# Mutating a nanobody against Rap1 GTPase-GDP dissociation stimulator 1-like

This site posed a problem of mixed chemistry. Its helices placed greasy side chains beside both positive and negative charges, and a neighboring strand offered aromatic rings and backbone hydrogen-bonding groups before ending in an acidic tail. A binder had to cover the nonpolar surface without stranding the charges around it.

The target came from sperm whale (Physeter macrocephalus) Rap1 GTPase-GDP dissociation stimulator 1-like isoform X1.

Target sequence: MLSAGVTEAVLKFLKSEMPPVQFKLLGTLRMLIDAQAEAAEQLGTNVKLVERLVEWCEAKDHAGVMGESNRLLSALIRHSKSKVSPGGNRSFIYEID

Starting nanobody (VHH): QVQLQESGGGLVQAGGSLRLSCAASGSISSLLYVGWYRQAPGKEREQVAGIFRNGLRNYADSVKGRFTISRDNDTVYLQMNSLKPEDTAVYYCAALKSSNYGSPDDYDYWGQGTQVTVSS

Folding the sequences together gives this model.
Amino acid sequence: MLSAGVTEAVLKFLKSEMPPVQFKLLGTLRMLIDAQAEAAEQLGTNVKLVERLVEWCEAKDHAGVMGESNRLLSALIRHSKSKVSPGGNRSFIYEID
Amino acid sequence: QVQLQESGGGLVQAGGSLRLSCAASGSISSLLYVGWYRQAPGKEREQVAGIFRNGLRNYADSVKGRFTISRDNDTVYLQMNSLKPEDTAVYYCAALKSSNYGSPDDYDYWGQGTQVTVSS
């Protein structure tokens, strides 16, 4: 299981406007998702994270951040479609028109 | 400032349908995310569904396949089909206008809520 403390610490950097920080955060989040399937579910329930990824996907002045954001968002969407979440914790299913 | 106004709640029998509306005093297109939350008596408020400005949508696992979120220029809709007694709650519309980095449940605007009651 992904530690709540590690996830919370990493997500603190969502407010950075510095592309190198954004890029490193995106790489870290992608590695977490690759390591644990539950990480994708936990991250996908955070609307603020997903909204920030949507914003960065549209940031045309930073192709590296744009590309990594798109990859991470796509991974979260794929994970949401293939999962059944047990118990009381909610997971979210993502859909695109 | 933006004000959100819910409508469309009511009493319905199990298996029935309702459509909730969330109208913004400003343009919906200026909002980054509009979501629906619900709270039943004695339970914590829970996220139900939402729609991002780019058209991406999210749904709680418990409502997927039964509820559909959509929007036009000034209103977000939640179509609720195959309603169950467990869907009984006050439904709230919430919105983000600008990115904020507080708690995941910390939205810029909230509506007053609309009651949905599903009888068996």

All structures and outcomes here were computed predictions, not measurements. Residues are numbered sequentially along each chain, not by an antibody scheme. Every mutation was made in the binder, on the best design up to that point, called the working design.

## Trial 1: F52T+Y101K+Y107E

F52T removed a CDR2 ring that lay against target V47, V50, E51 and Y94. In CDR3, Y101K replaced a ring resting on target L14, K15 and R52, and Y107E one that grazed target V47. The variant's predicted affinity was far lower than that of the starting design, which was retained.

No reliable pose emerged. Losing two well-packed rings was a plausible cause, but the mutations could not be judged separately.

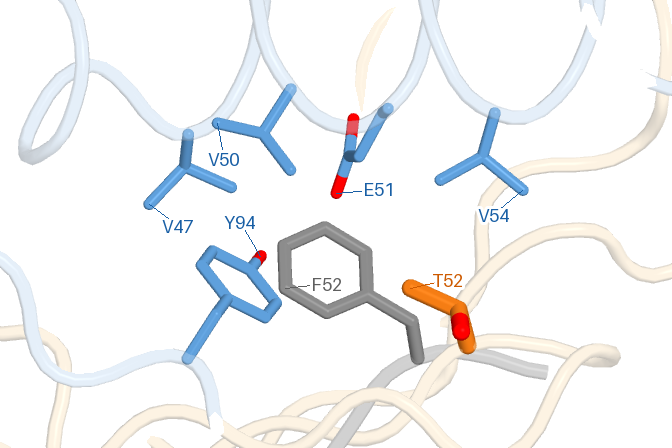
F52T is shown with target V47, V50, E51, V54 and Y94, with the old side chain gray, the new one orange and target residues blue. Each close-up shows one of several predicted models, with close polar atoms joined by dashes; the discussion ignores those that don't recur across predictions.

## Trial 2: Y33W+N58T+Y59L

Y33W enlarged a CDR1 ring touching target V47, and N58T altered a neighbor of target Y94. Y59L replaced a residue that leaned on target E95 and paired its backbone with target I93. In this variant, the modelled association was far weaker than in the working design, and the mutations were dropped.

W33 still touched target V47, T58 met target F92 and Y94, and L59 kept the backbone bond. Binder Y101 gained a hydrogen bond to target E55. However, L59 did not reach target E95 and binder F52 left target Y94, losses that may have outweighed the gains.

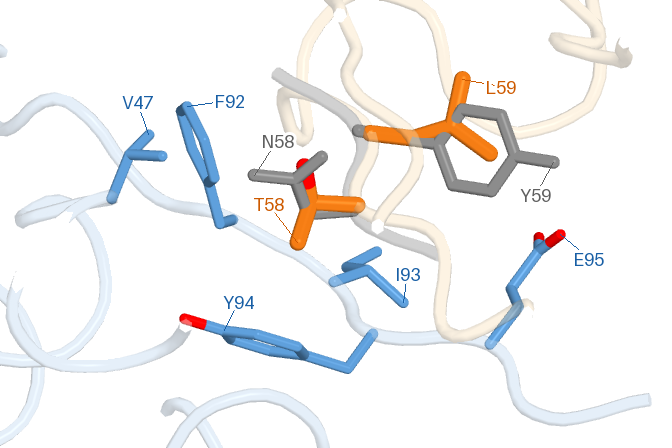
Y59L and N58T are shown with target F92, I93, Y94 and E95.

## Trial 3: L32F+N54R+D106V

L32F and N54R enlarged residues touching target E51 and V54, respectively. D106V removed an acid joined to target K48 by a backbone hydrogen bond. With these mutations, the binder was expected to bind far less tightly, and they were discarded.

The variant could not be placed with confidence. Crowding at the helix or loss of negative charge near target K48 might have contributed.

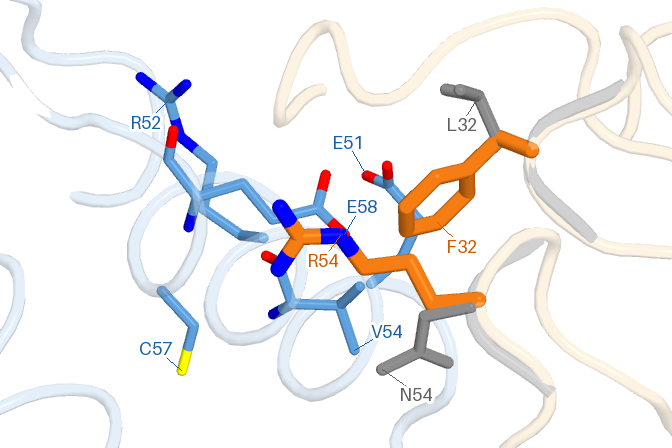
N54R and L32F are overlaid on the earlier pose, beside target E51, R52, V54, C57 and E58.

## Trial 4: L32M

L32M exchanged the branched side chain against target E51 for a longer, more flexible one. Its predicted effect was to weaken binding, so leucine stayed.

M32 touched target E55 as well as E51, and binder Y101 gained a hydrogen bond to target R52. These added contacts did not explain the decline.

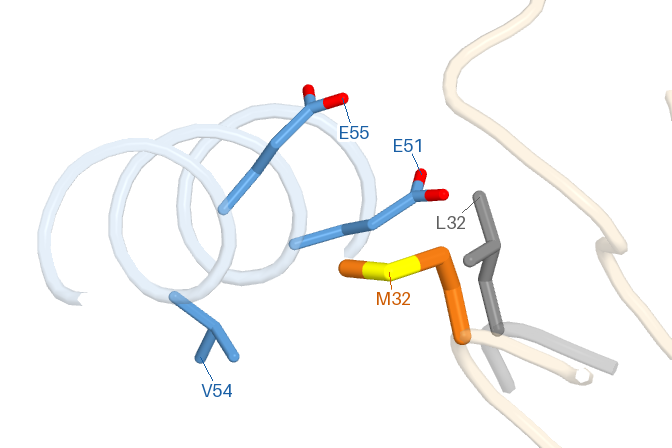
L32M is shown with target E51, V54 and E55.

## Trial 5: F52R+Y101Q+G102E

F52R put a charge in place of the ring on target V47, V50, E51 and Y94. Y101Q removed the ring on target L14, K15 and R52, while G102E added an acid where glycine had brushed target K48. Computed affinity fell far below that of the working design, which stood.

No dependable complex was predicted. As in the first trial, both rings had given way to polar groups, which probably suited those surfaces poorly. Losing glycine could also have strained CDR3.

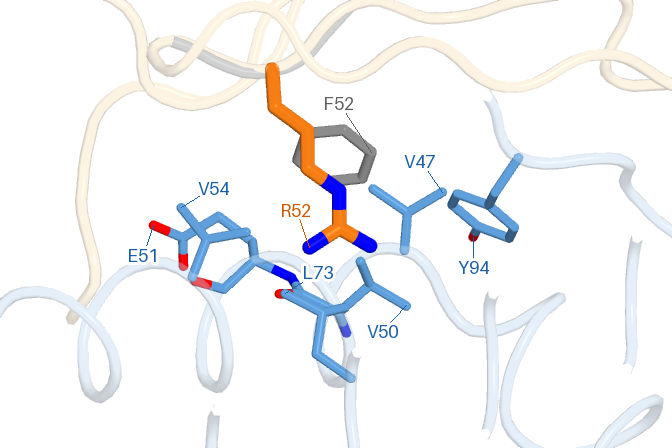
F52R is overlaid on the earlier pose, among target V47, V50, E51, V54, L73 and Y94.

## Trial 6: R57D

R57D reversed the charge of a CDR2 residue that formed a salt bridge with target D97 and paired its backbone with target E95. In the R57D variant, the predicted hold on the target was far weaker, and arginine was kept.

The pose became uncertain. The likely reason was electrostatic, since aspartate would forfeit the salt bridge and face two target acids.

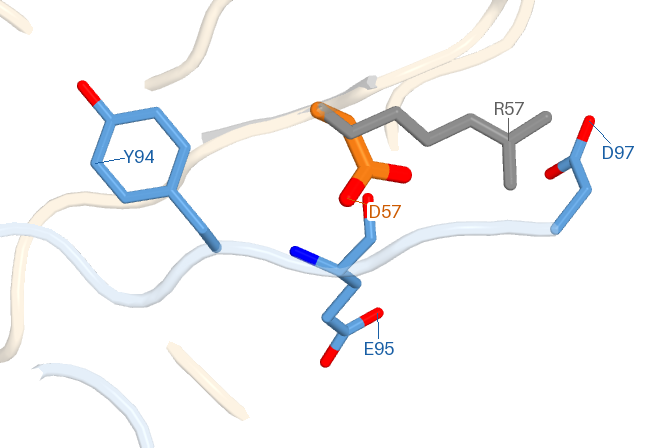
R57D is overlaid on the earlier pose, next to target Y94, E95 and D97.

## Trial 7: N58L

N58L replaced an amide lying against target Y94 with a hydrocarbon of similar size. With N58L, the binder was expected to bind about as tightly, and the mutation was not adopted.

L58 touched target F92 and Y94, binder D61 met target I93, and binder Y101 hydrogen-bonded to target R52. The position apparently accepted either polarity, with no clear return on the extra packing.

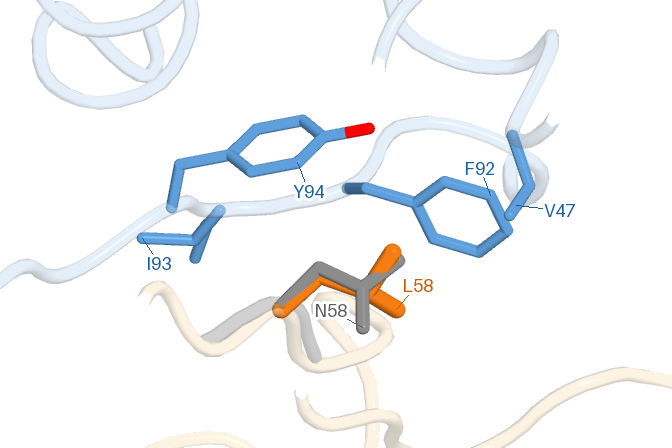
N58L is shown with target V47, F92, I93 and Y94.

## Trial 8: L56D

L56D placed an acid where leucine had nestled among target I77, Y94 and I96. Its modelled effect was to weaken binding greatly, so it was rejected.

No trustworthy pose remained. A carboxylate in this nonpolar patch between helix and strand would probably shed water without finding a compensating partner.

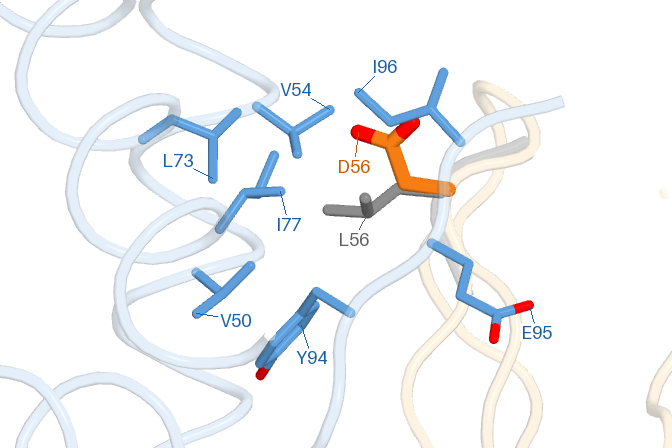
L56D is overlaid on the earlier pose, among target L73, I77, Y94 and I96.

## Trial 9: F52A+G55Y+L96V

F52A deleted the ring on target V47, V50, E51 and Y94. G55Y added bulk where glycine had skimmed target E95 and D97, and L96V shortened a side chain touching target K48. Predicted affinity was far lower than for the working design, which was unchanged.

The binder again lacked a credible placement. A cavity left by F52A or a turn distorted by G55Y could have been responsible, and the share of L96V was unknown.

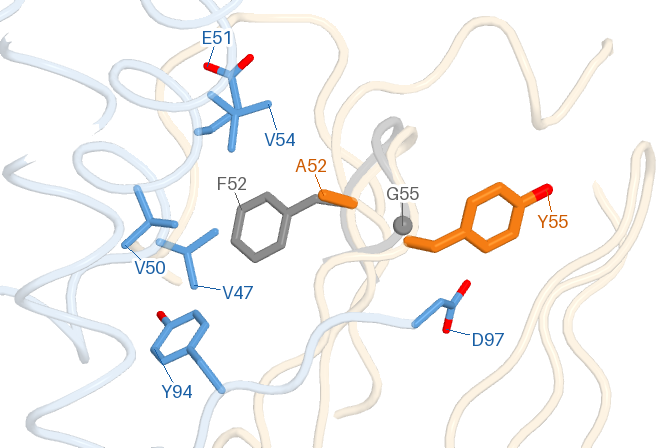
F52A and G55Y are overlaid on the earlier pose, with target V47, V50, E51, Y94 and D97.

## Trial 10: Y33L+K97L+S99A

Y33L removed the ring touching target V47, and K97L neutralized a residue with no consistent target contact. S99A took the hydroxyl from a serine hydrogen-bonded to target E51 and E55. In this variant, the computed association was stronger, and it became the working design.

L33 only grazed target E51, and L97 still had no regular partner. A99 rested on target E51 and R52, with a backbone hydrogen bond to target E55. Binder L32 and F52 gained target V54, and binder L56 reached target L73. Meanwhile, binder F52 left target V47 and Y94, and binder A60 left target F92. The nanobody may have settled more favorably along the helix, though no single mutation could be credited.

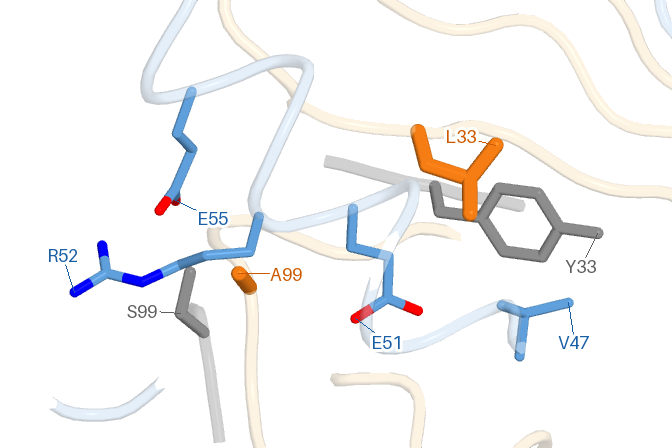
S99A and Y33L are shown with target V47, E51, R52 and E55.

## Trial 11: L96D

L96D introduced an acid at a CDR3 position that now lay against target E51. With L96D, the binder was expected to bind more tightly, and the mutation joined the working design.

D96 formed a salt bridge with target K48, which probably outweighed the repulsion from target E51 close by. Binder L33 settled onto target E51, while binder F52 regained target Y94 and binder N58 hydrogen-bonded to it. Some contacts lapsed, including binder L56 with target L73. Unlike L56D, this leucine-to-aspartate change had a positive partner within reach.

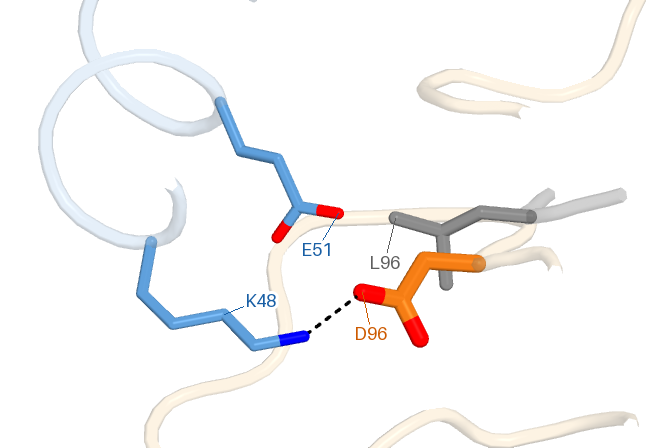
L96D is shown with target K48 and E51.

## Trial 12: L56M

L56M lengthened the side chain lodged among target I77, Y94 and I96. Its predicted effect was to leave binding about as it was, so leucine remained.

M56 kept those contacts and added target L73. Taken with L56D, this suggested that the patch needed nonpolar character more than leucine's exact shape.

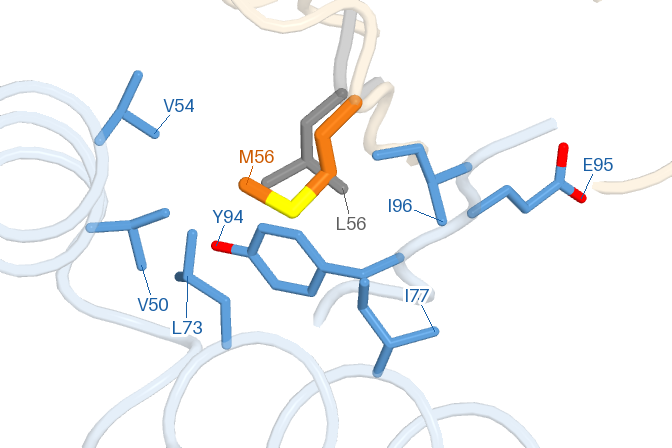
L56M is shown with target L73, I77, Y94 and I96.

## Trial 13: L33Y+A99S+Y107A

L33Y and A99S restored two starting residues. L33 had touched target E51, while A99 had rested on target R52 with a backbone hydrogen bond to target E55. Y107A removed a ring that brushed target V47 and K48. Modelled affinity was similar to that of the working design, which was retained.

Y33 touched target E51, and S99 added a hydrogen bond to target E55. Binder F52 regained target V47 and binder D105 formed a salt bridge with target R90, but binder N58 lost its hydrogen bond to target Y94. L33 and A99 thus seemed dispensable here. That did not establish K97L as the source of the earlier gain, because L96D and Y107A had changed the context.

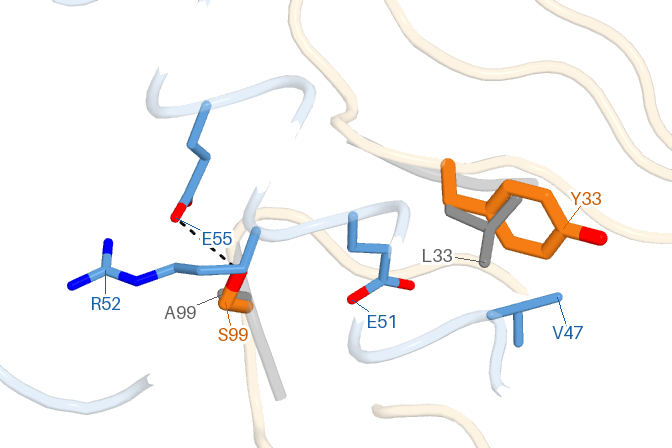
A99S and L33Y are shown with target V47, E51, R52 and E55.

## Trial 14: R57F+Y59F+Y107P

R57F replaced the arginine that paired its backbone with target E95 and now formed salt bridges with target E95 and D97. Y59F took the hydroxyl from a residue backbone-paired with target I93, and Y107P put proline at a marginal contact with target V47 and K48. In this variant, the predicted attachment was weaker, and none of the mutations was kept.

F57 lay against the two acids without the salt bridges or backbone bond. F59 and P107 made no persistent contact, and binder Q47 and K64 left target F92 and I93, respectively. The strand pairing appeared to have loosened, plausibly in part through the lost charge.

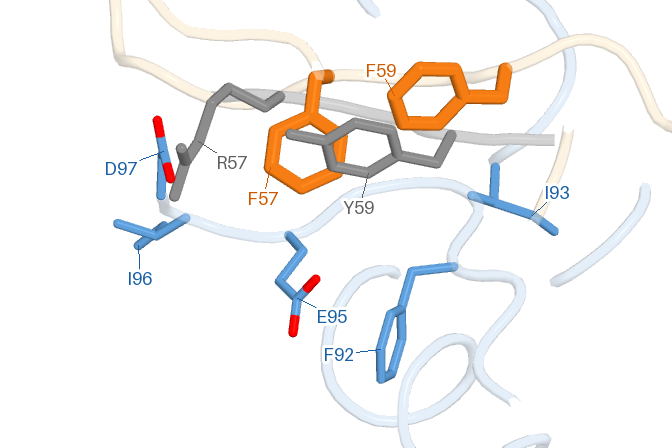
R57F and Y59F are shown with target F92, I93, E95, I96 and D97.

## Trial 15: N54Y+S98Y+Y101W

N54Y enlarged a residue touching target V54, and S98Y one that skimmed target E51 and E55. Y101W replaced the tyrosine that covered target L14, K15 and R52 and hydrogen-bonded to that arginine. With these mutations, the binder was expected to bind less tightly, so they were set aside.

Y54 reached target C57, L73 and I96 and hydrogen-bonded to target N70, while binder L56 lost target I96. Y98 stayed peripheral, and W101 kept the packing without the hydrogen bond. Competition between binder Y54 and L56, or the missing bond, may have outweighed the new contacts.

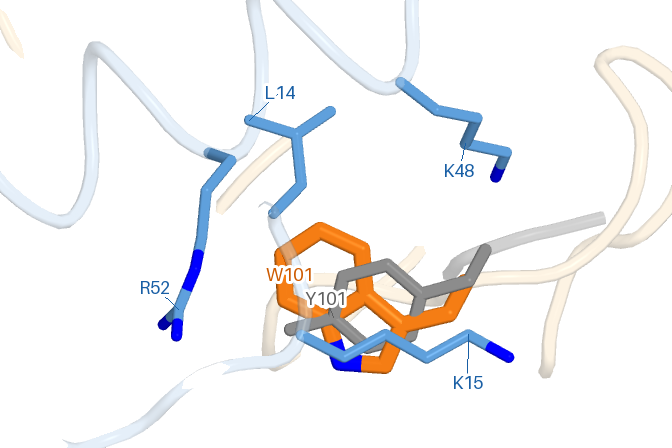
Y101W is shown with target L14, K15, K48 and R52.

## Trial 16: Y59V+Y101N+P104R

Y59V changed the backbone partner of target I93, and Y101N removed the ring on target L14, K15 and R52. P104R put a positive charge where proline had grazed target V47 and K48. Computed affinity was far lower than for the working design, which stayed in place.

V59 lost the backbone pairing, N101 traded the ring's contacts for a hydrogen bond to target K48, and R104 scarcely met that lysine. Giving up both strand and helix contacts probably accounted for the large drop.

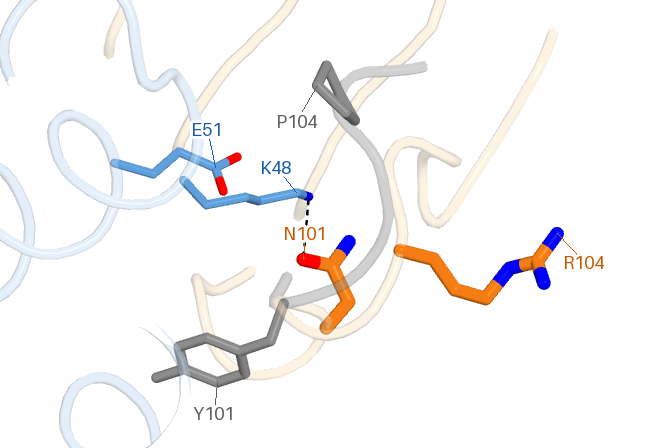
Y101N and P104R are shown with target K48 and E51, with the old binder overlaid on the new pose.

## The final design: Y33L+L96D+K97L+S99A

The best design overall came from trial 11 and included the mutations of trial 10. Its interface was confidently modelled, and its predicted binding was far stronger than at the start.

Final sequence: QVQLQESGGGLVQAGGSLRLSCAASGSISSLLLVGWYRQAPGKEREQVAGIFRNGLRNYADSVKGRFTISRDNDTVYLQMNSLKPEDTAVYYCAADLSANYGSPDDYDYWGQGTQVTVSS

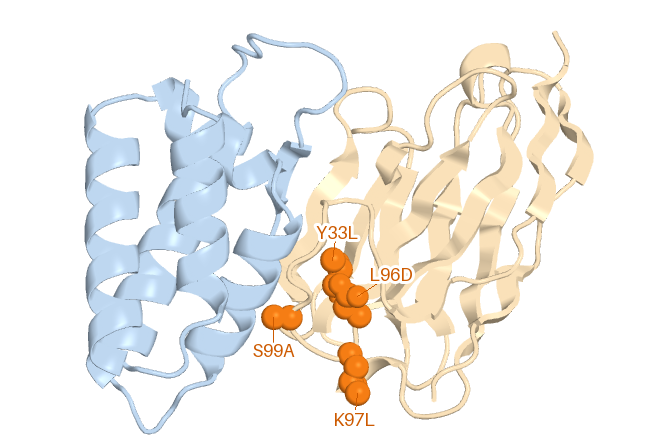
The whole final complex is shown with the target pale blue, the binder pale orange and side chains that differ from the start as orange spheres.

## What the predictions favored

Along the target strand, the predictions favored backbone pairing of binder R57, Y59 and D61 with target E95, I93 and S91, respectively. Single mutations gave the clearest side-chain lessons. Binder position 57 favored a positive charge facing target E95 and D97, and position 56 a nonpolar leucine or methionine against target I77, Y94 and I96. On the helix, binder position 96 favored an aspartate able to reach target K48, and position 32 preferred leucine to methionine.

Combined mutations gave less direct support for keeping binder F52 on target V50, E51, V54 and Y94, binder Y101 on target L14, K15 and R52, and binder Y59 at the strand. Every variant that replaced one of them fared worse. Binder positions 33, 58, 99 and 107 tolerated some change.

The predictions argued against acids at binder positions 56 and 57, against trading the rings at binder positions 52 and 101 for small or polar side chains, and against adding bulk merely to make more contacts.